The target is an archaeal Impact N-terminal domain-containing protein.

Target sequence: MGVREAAAVRLDEKKSKFYAHLYEIDSVEDVSVIRDIHEKLYKKAAHHCYAVVCGTYADSRADGEVGSPGRVLAEILERNNLSNHVLIVSRLFGGIKLGPAGVARAFREAGNGAVTEYLERRKAL

Starting binder: SISYGIASAGAFFDEMIERAPGVDPELVRRFKAAFRRIAAENAETGFMSVREFRYLLRELQRIVSQ

Co-folded model of the target and the binder:
Amino acid sequence: MGVREAAAVRLDEKKSKFYAHLYEIDSVEDVSVIRDIHEKLYKKAAHHCYAVVCGTYADSRADGEVGSPGRVLAEILERNNLSNHVLIVSRLFGGIKLGPAGVARAFREAGNGAVTEYLERRKAL
Amino acid sequence: SISYGIASAGAFFDEMIERAPGVDPELVRRFKAAFRRIAAENAETGFMSVREFRYLLRELQRIVSQ
Repeated sequence: MGVREAAAVRLDEKKSKFYAHLYEIDSVEDVSVIRDIHEKLYKKAAHHCYAVVCGTYADSRADGEVGSPGRVLAEILERNNLSNHVLIVSRLFGGIKLGPAGVARAFREAGNGAVTEYLERRKAL
Repeated sequence: SISYGIASAGAFFDEMIERAPGVDPELVRRFKAAFRRIAAENAETGFMSVREFRYLLRELQRIVSQ
């Protein structure tokens, strides 16, 4: 399958760690492969939140996390015109509550970090 | 603060070197040695600082822009 990791960043926020990964994909079936990867990679994360765009297909999942992170990540993909990608963020809680707005801001910052890195490094080369 | 994944960066660097015409093998060897050093320094986390990442990008640009 054509799952290729395009970028990965870690955002540190009040002891929480937000691991954002951007993947290139070939089909919607690749989403389940990526979820399996993240469940093994971030076993301590209770939620693996993602957005996908593939052709006309678009979906997102908060996976039970606060702050509507699925919608946050979907907006990032849409604003940057990214298709055939999955943006997935796993949060390891650090013991300090951020509240829903704080979690949403951290997901936005981490997700944008991965996407911006992917887009900007290609421009520099 | 944001840090950058070593594995995905490494894959990107390898792709750019492979696609670049006429790269100097000695420059590639020096670049890969620098990348391995940074990867080793950050082996516990798998993520490098923005300073480390931008340094590697600048060196790669010099190699592939010849």

Every structure and binding outcome here is a computed prediction, not a measurement.

Round 1 tries F47Y, and predicted affinity is essentially unchanged. The binder's loop residue Phe47 lies against target Ala8, Val9, Arg10 and Tyr19. Tyrosine keeps all but Ala8 and adds a hydrogen bond to target Tyr42, while binder Gln61 loses touch with target Leu125. Either ring seems to suit this patch, and the starting design remains the current lead.

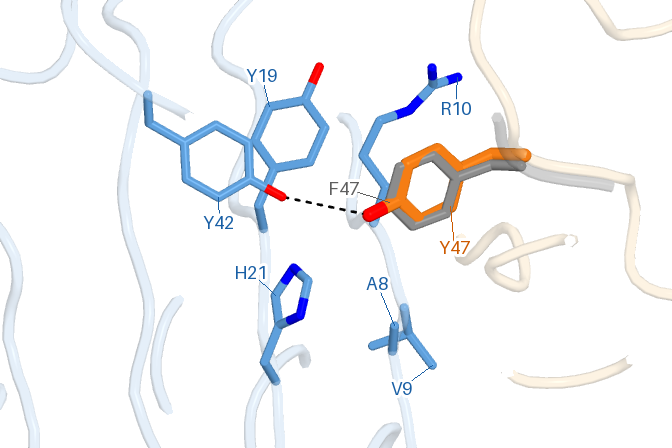
F47Y near target Ala8, Val9, Arg10, Tyr19 and Tyr42, with the old side chain gray, the new one orange and target residues blue. The close-ups each come from a single predicted structure, whose polar contacts are dashed; only those that persist from model to model count as bonds in the text.

In round 2, S3Q is predicted to be tolerated, without benefit. Binder Ser3, in the first strand, makes a backbone-to-backbone hydrogen bond with target Arg10. Glutamine preserves it and adds packing and another hydrogen bond to that arginine. The cost of ordering a flexible polar side chain may cancel these gains, and serine stays.

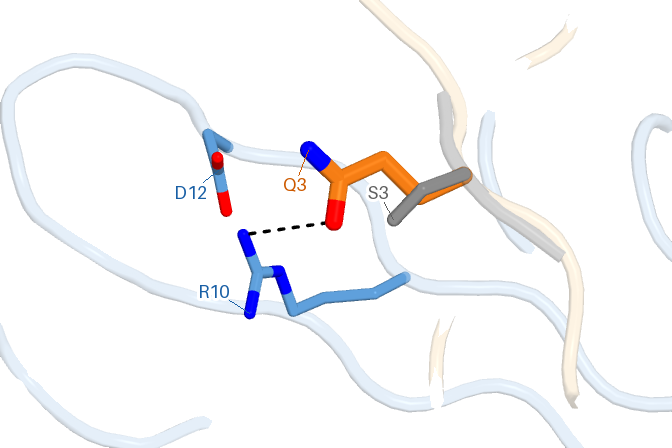
S3Q beside target Arg10 and Asp12.

Round 3 combines S3Y+F12W+F47Q, and predicted affinity decreases sharply. In the current lead, Ser3 pairs with target Arg10, Phe12 in the first helix rests on target Arg121 and Leu125, and Phe47 covers the patch around target Tyr19. The variant cannot be placed reliably, so its contacts are unknown and no single substitution can be blamed. None is kept.

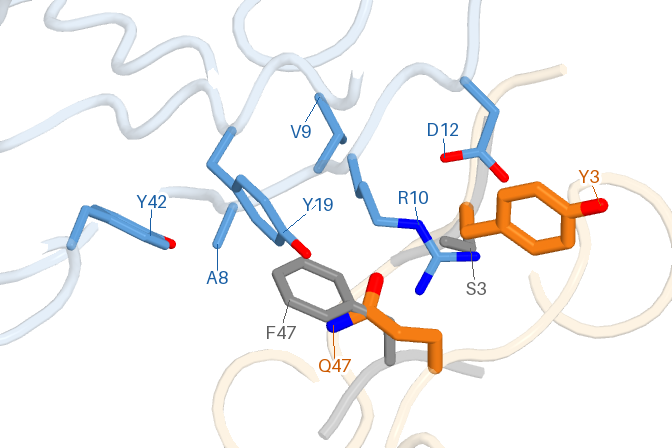
F47Q and S3Y with target Ala8, Val9, Arg10, Asp12 and Tyr19.

S8Q, in round 4, leaves predicted affinity about level. Binder Ser8, in the first helix, touches target Glu5 and Ala7 and hydrogen-bonds to the backbone of target Ala8. Glutamine touches all three but bonds to Glu5 instead. This looks like an even trade, and the current lead stands.

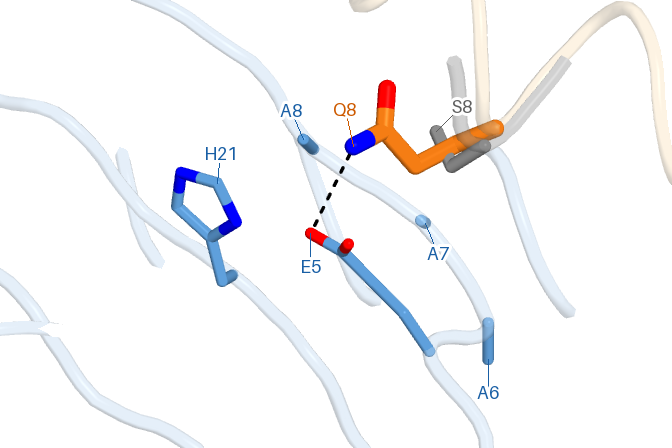
S8Q alongside target Glu5, Ala6, Ala7 and Ala8.

Round 5 makes G5V, which is predicted to be severely damaging. Binder Gly5, in the first strand, pairs with the backbone of target Ala8, whereas the valine variant has no dependable bound arrangement. Glycine lacks a side chain and allows a very close approach, so a branched valine plausibly crowds the pairing. Glycine is retained.

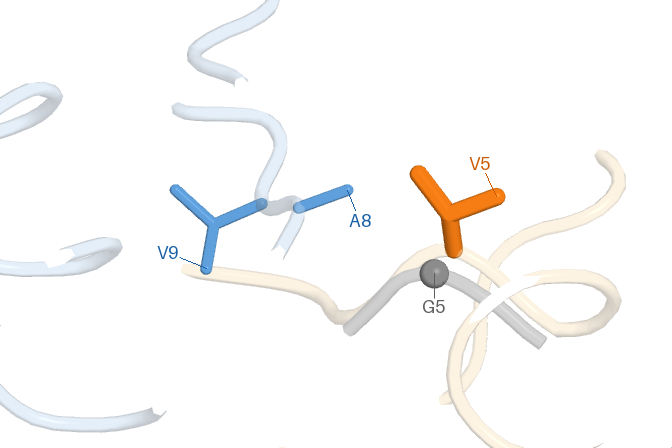
G5V next to target Ala8 and Val9.

With S8W in round 6, predicted affinity increases. Tryptophan keeps serine's contacts with target Glu5 and Ala7, moves the hydrogen bond from the backbone of target Ala8 to that of Ala6, and reaches the target's helical Glu117 and Arg121. The broad ring probably helps by spanning strand and helix. Elsewhere, binder Glu15 and Arg19 meet target Leu125 as binder Gln61 leaves it, and binder Phe53 draws back from target Glu117. This variant becomes the current lead.

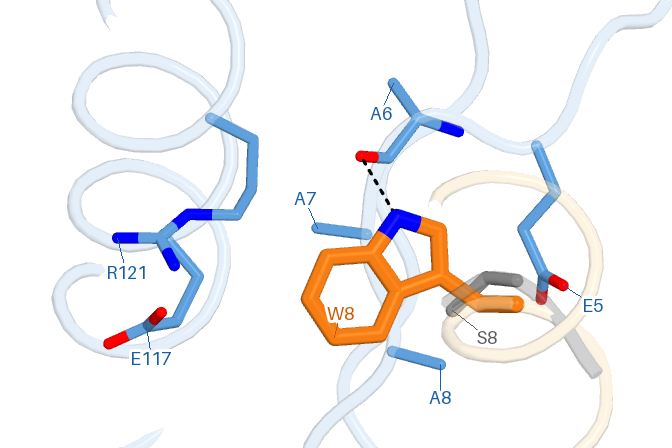
S8W among target Glu5, Ala6, Ala7, Glu117 and Arg121.

Round 7 tests E15R, with no appreciable change in predicted affinity. At this position in the binder's first helix, glutamate and arginine both lean on target Leu125, although binder Phe47 loses target Ala8 in the variant. Since reversing the charge matters little, the contact probably uses the side chain's hydrocarbon portion. Glu15 stays.

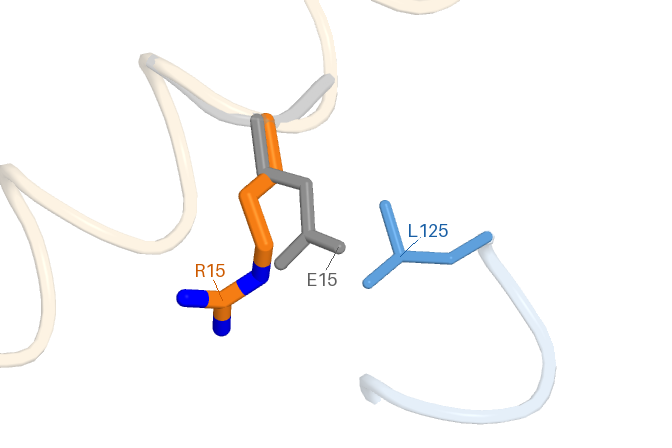
E15R beside target Leu125.

In round 8, F47V gives much lower predicted affinity. The binder's phenylalanine spans target Ala8, Val9, Arg10 and Tyr19, but with valine no trustworthy placement emerges. Hydrophobic character alone appears insufficient here, as valine lacks the reach and flat face shared by phenylalanine and tyrosine. The substitution is dropped.

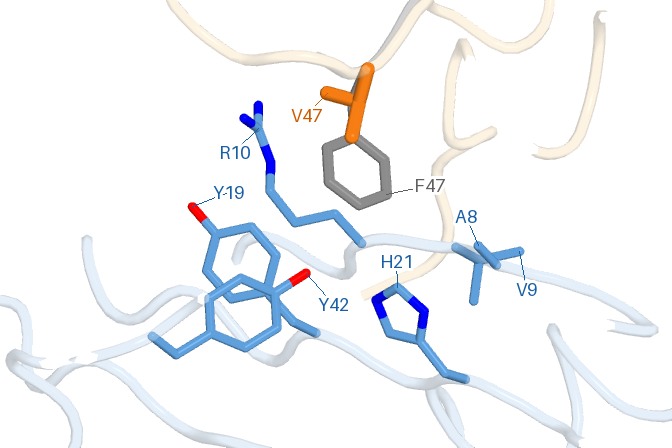
F47V laid onto the earlier design's pose, near target Ala8, Val9, Arg10 and Tyr19.

Round 9 introduces A11R, which is predicted to be advantageous. Binder Ala11, in the first helix, has no consistent target contact, while arginine reaches target Glu5 and forms a salt bridge. Binder Met16 also gains target Ala124, and binder Leu57 gains target Arg121. The new charge pair is the likeliest explanation, and Arg11 joins Trp8 in the current lead.

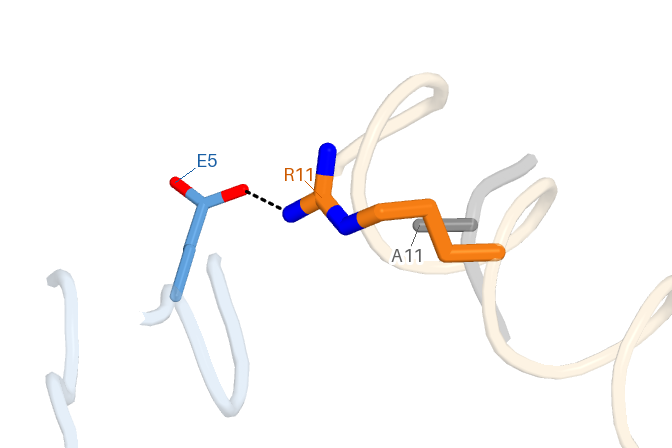
A11R with target Glu5.

E15D follows in round 10, and predicted affinity decreases steeply. Aspartate has glutamate's charge, is one carbon shorter and still touches target Leu125. Farther away, binder Tyr4 loses target Val9 and gains a hydrogen bond to target Glu117, and the contacts just acquired by binder Met16 and Leu57 vanish. The local contact does not explain so large a drop, though aspartate's poor helix-forming tendency might. Glutamate is retained.

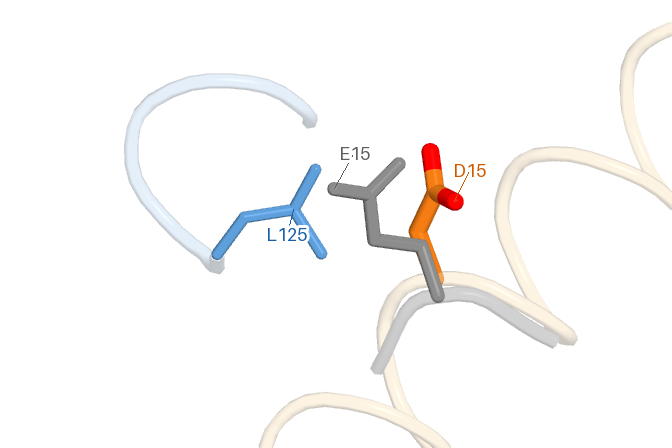
E15D next to target Leu125.

Round 11 applies Y4I+W8S+F53Y, and predicted affinity is higher. In the binder's strand, Ile4 keeps tyrosine's contact with target Glu117 but gives up target Val9. Binder Ser8 covers less than tryptophan, retaining target Glu5 and Ala7 and hydrogen-bonding to target Arg121. In the binder's third helix, Phe53 only grazes target Glu117, whereas Tyr53 sits against it and hydrogen-bonds to both Glu117 and Arg121. Binder Arg11 adds a bond to the backbone of target Glu5, and binder Leu57 leaves target Arg121.

The new polar network may outweigh the lost packing, but the three effects cannot be separated. All three substitutions pass into the current lead.

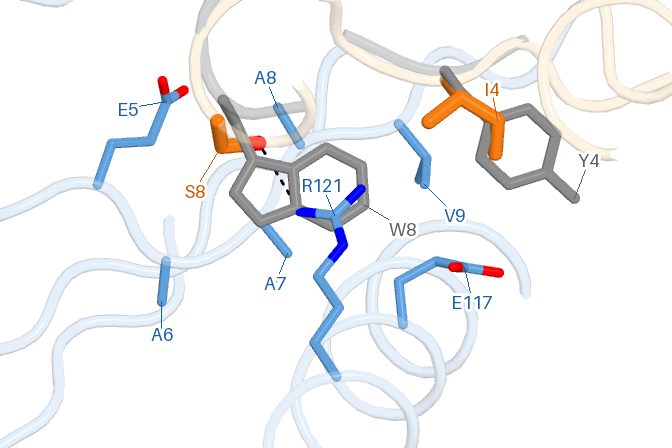
W8S and Y4I among target Glu5, Ala7, Val9, Glu117 and Arg121.

In round 12, F47E is predicted to be highly damaging. Of the ring's four target partners, glutamate retains only Arg10. Binder Ser8 and Arg11 each lose an interaction with target Glu5, and binder Phe12 loses one with target Ala124. A negative charge near an arginine apparently cannot replace broad aromatic packing, so Phe47 stays.

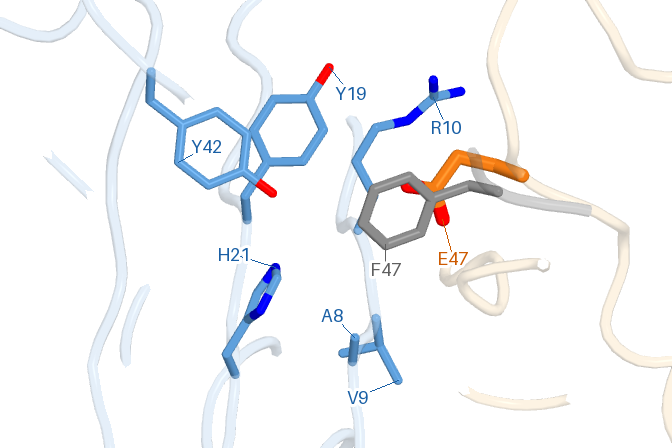
F47E facing target Ala8, Val9, Arg10 and Tyr19.

Round 13 makes R19L, and predicted affinity is lower. Binder Arg19, in the first helix, reaches target Leu125, while leucine finds no lasting partner. Binder Glu15 also leaves Leu125, though binder Leu60 meets it. In addition, binder Phe12 loses target Ala124, and binder Ser8 shifts its hydrogen bond from target Arg121 to the backbone of target Ala8. Arginine's length may help seat the helix, and it is kept.

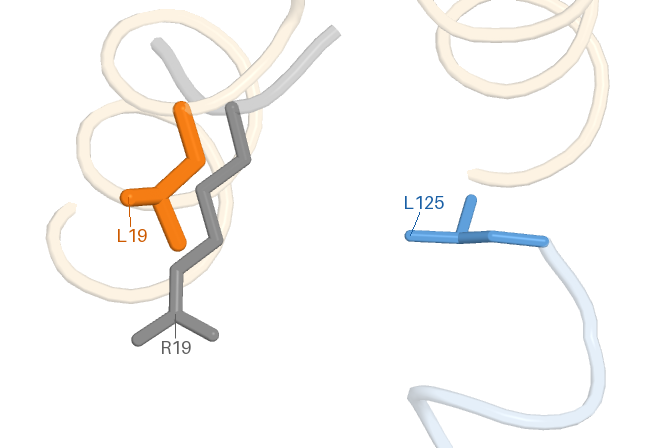
R19L near target Leu125.

F12Y, in round 14, is predicted to be tolerated. Like the binder's phenylalanine, tyrosine rests against target Arg121, Ala124 and Leu125, and its hydroxyl adds no hydrogen bond to the target. The ring seems to do the work, and the current lead is unchanged.

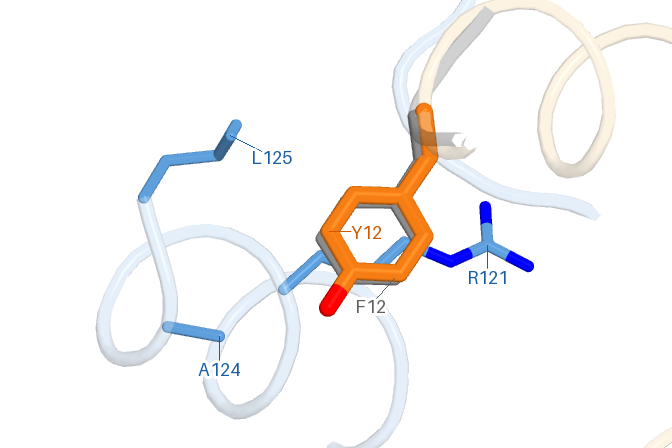
F12Y with target Arg121, Ala124 and Leu125.

Round 15 combines I2L+R11S+F12W, and predicted affinity holds about steady. In the binder's strand, leucine touches target Val9 and Leu11 just as isoleucine does. Binder Ser11 forfeits arginine's salt bridge and hydrogen bond with target Glu5. Binder Trp12 keeps target Arg121 and Leu125, loses Ala124 and bonds to the Arg121 backbone. Gains may be offsetting losses, and the set is not carried forward. The result also suggests that F12W alone does not account for round 3, although the surrounding sequence differs.

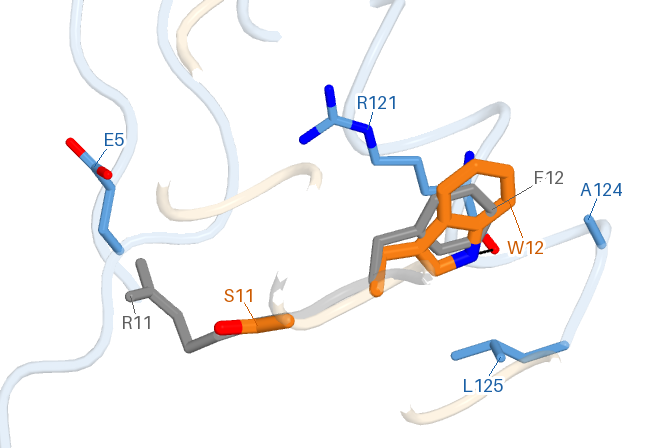
F12W and R11S with target Glu5, Arg121, Ala124 and Leu125.

With F12M in round 16, predicted affinity is far lower. Methionine keeps the ring's contact with target Arg121 but misses Ala124 and Leu125. Binder Met16 also loses target Ala124, and binder Tyr53 loses its bond to target Arg121. New hydrogen bonds from binder Ser8 to target Ala8 and Arg121, and from binder Arg19 to target Leu125, do not appear to compensate. A flexible chain probably fills this site less well than a ring, and Phe12 stays.

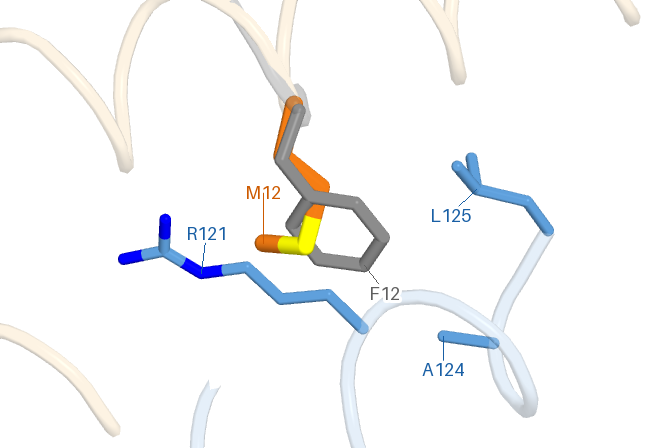
F12M beside target Arg121, Ala124 and Leu125.

The best design overall is the one from round 11, with far higher predicted affinity than the start. It carries Y4I+A11R+F53Y, position 8 having returned to serine.

Final binder: SISIGIASAGRFFDEMIERAPGVDPELVRRFKAAFRRIAAENAETGFMSVREYRYLLRELQRIVSQ

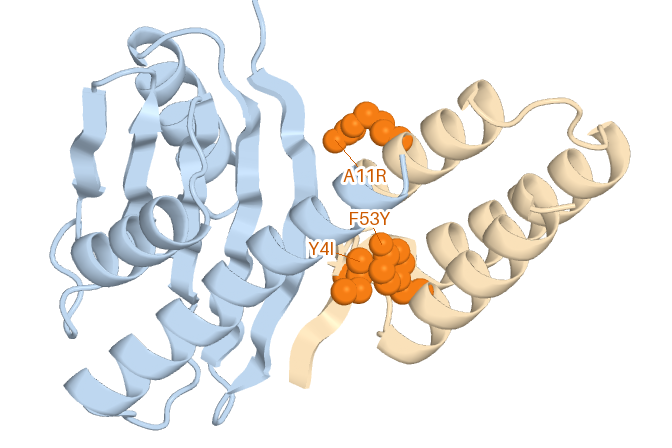
The whole final complex, with the target pale blue, the binder pale orange and side chains that differ from the start as orange spheres.

Against this target, the predictions favor a binder strand whose positions 1, 3 and 5 pair with the backbones of target Asp12, Arg10 and Ala8. That strand does well with glycine at 5 and an aliphatic side chain at 2 against target Val9 and Leu11. They also favor two aromatic anchors: phenylalanine or tyrosine at binder position 47, over target Val9, Arg10 and Tyr19, and a ring at binder position 12, against target Arg121 and Leu125.

Around these anchors, the favored binder has Arg11 opposite target Glu5 and long side chains at 15, 16 and 19 reaching target Leu125. Engaging target Glu117 and Arg121 is also expected to help, whether through binder Trp8 or, better, through Tyr53 together with Ile4 and Ser8. The binder residues that the predictions argue against are valine at 5, methionine at 12, aspartate at 15, leucine at 19, and valine or glutamate at 47.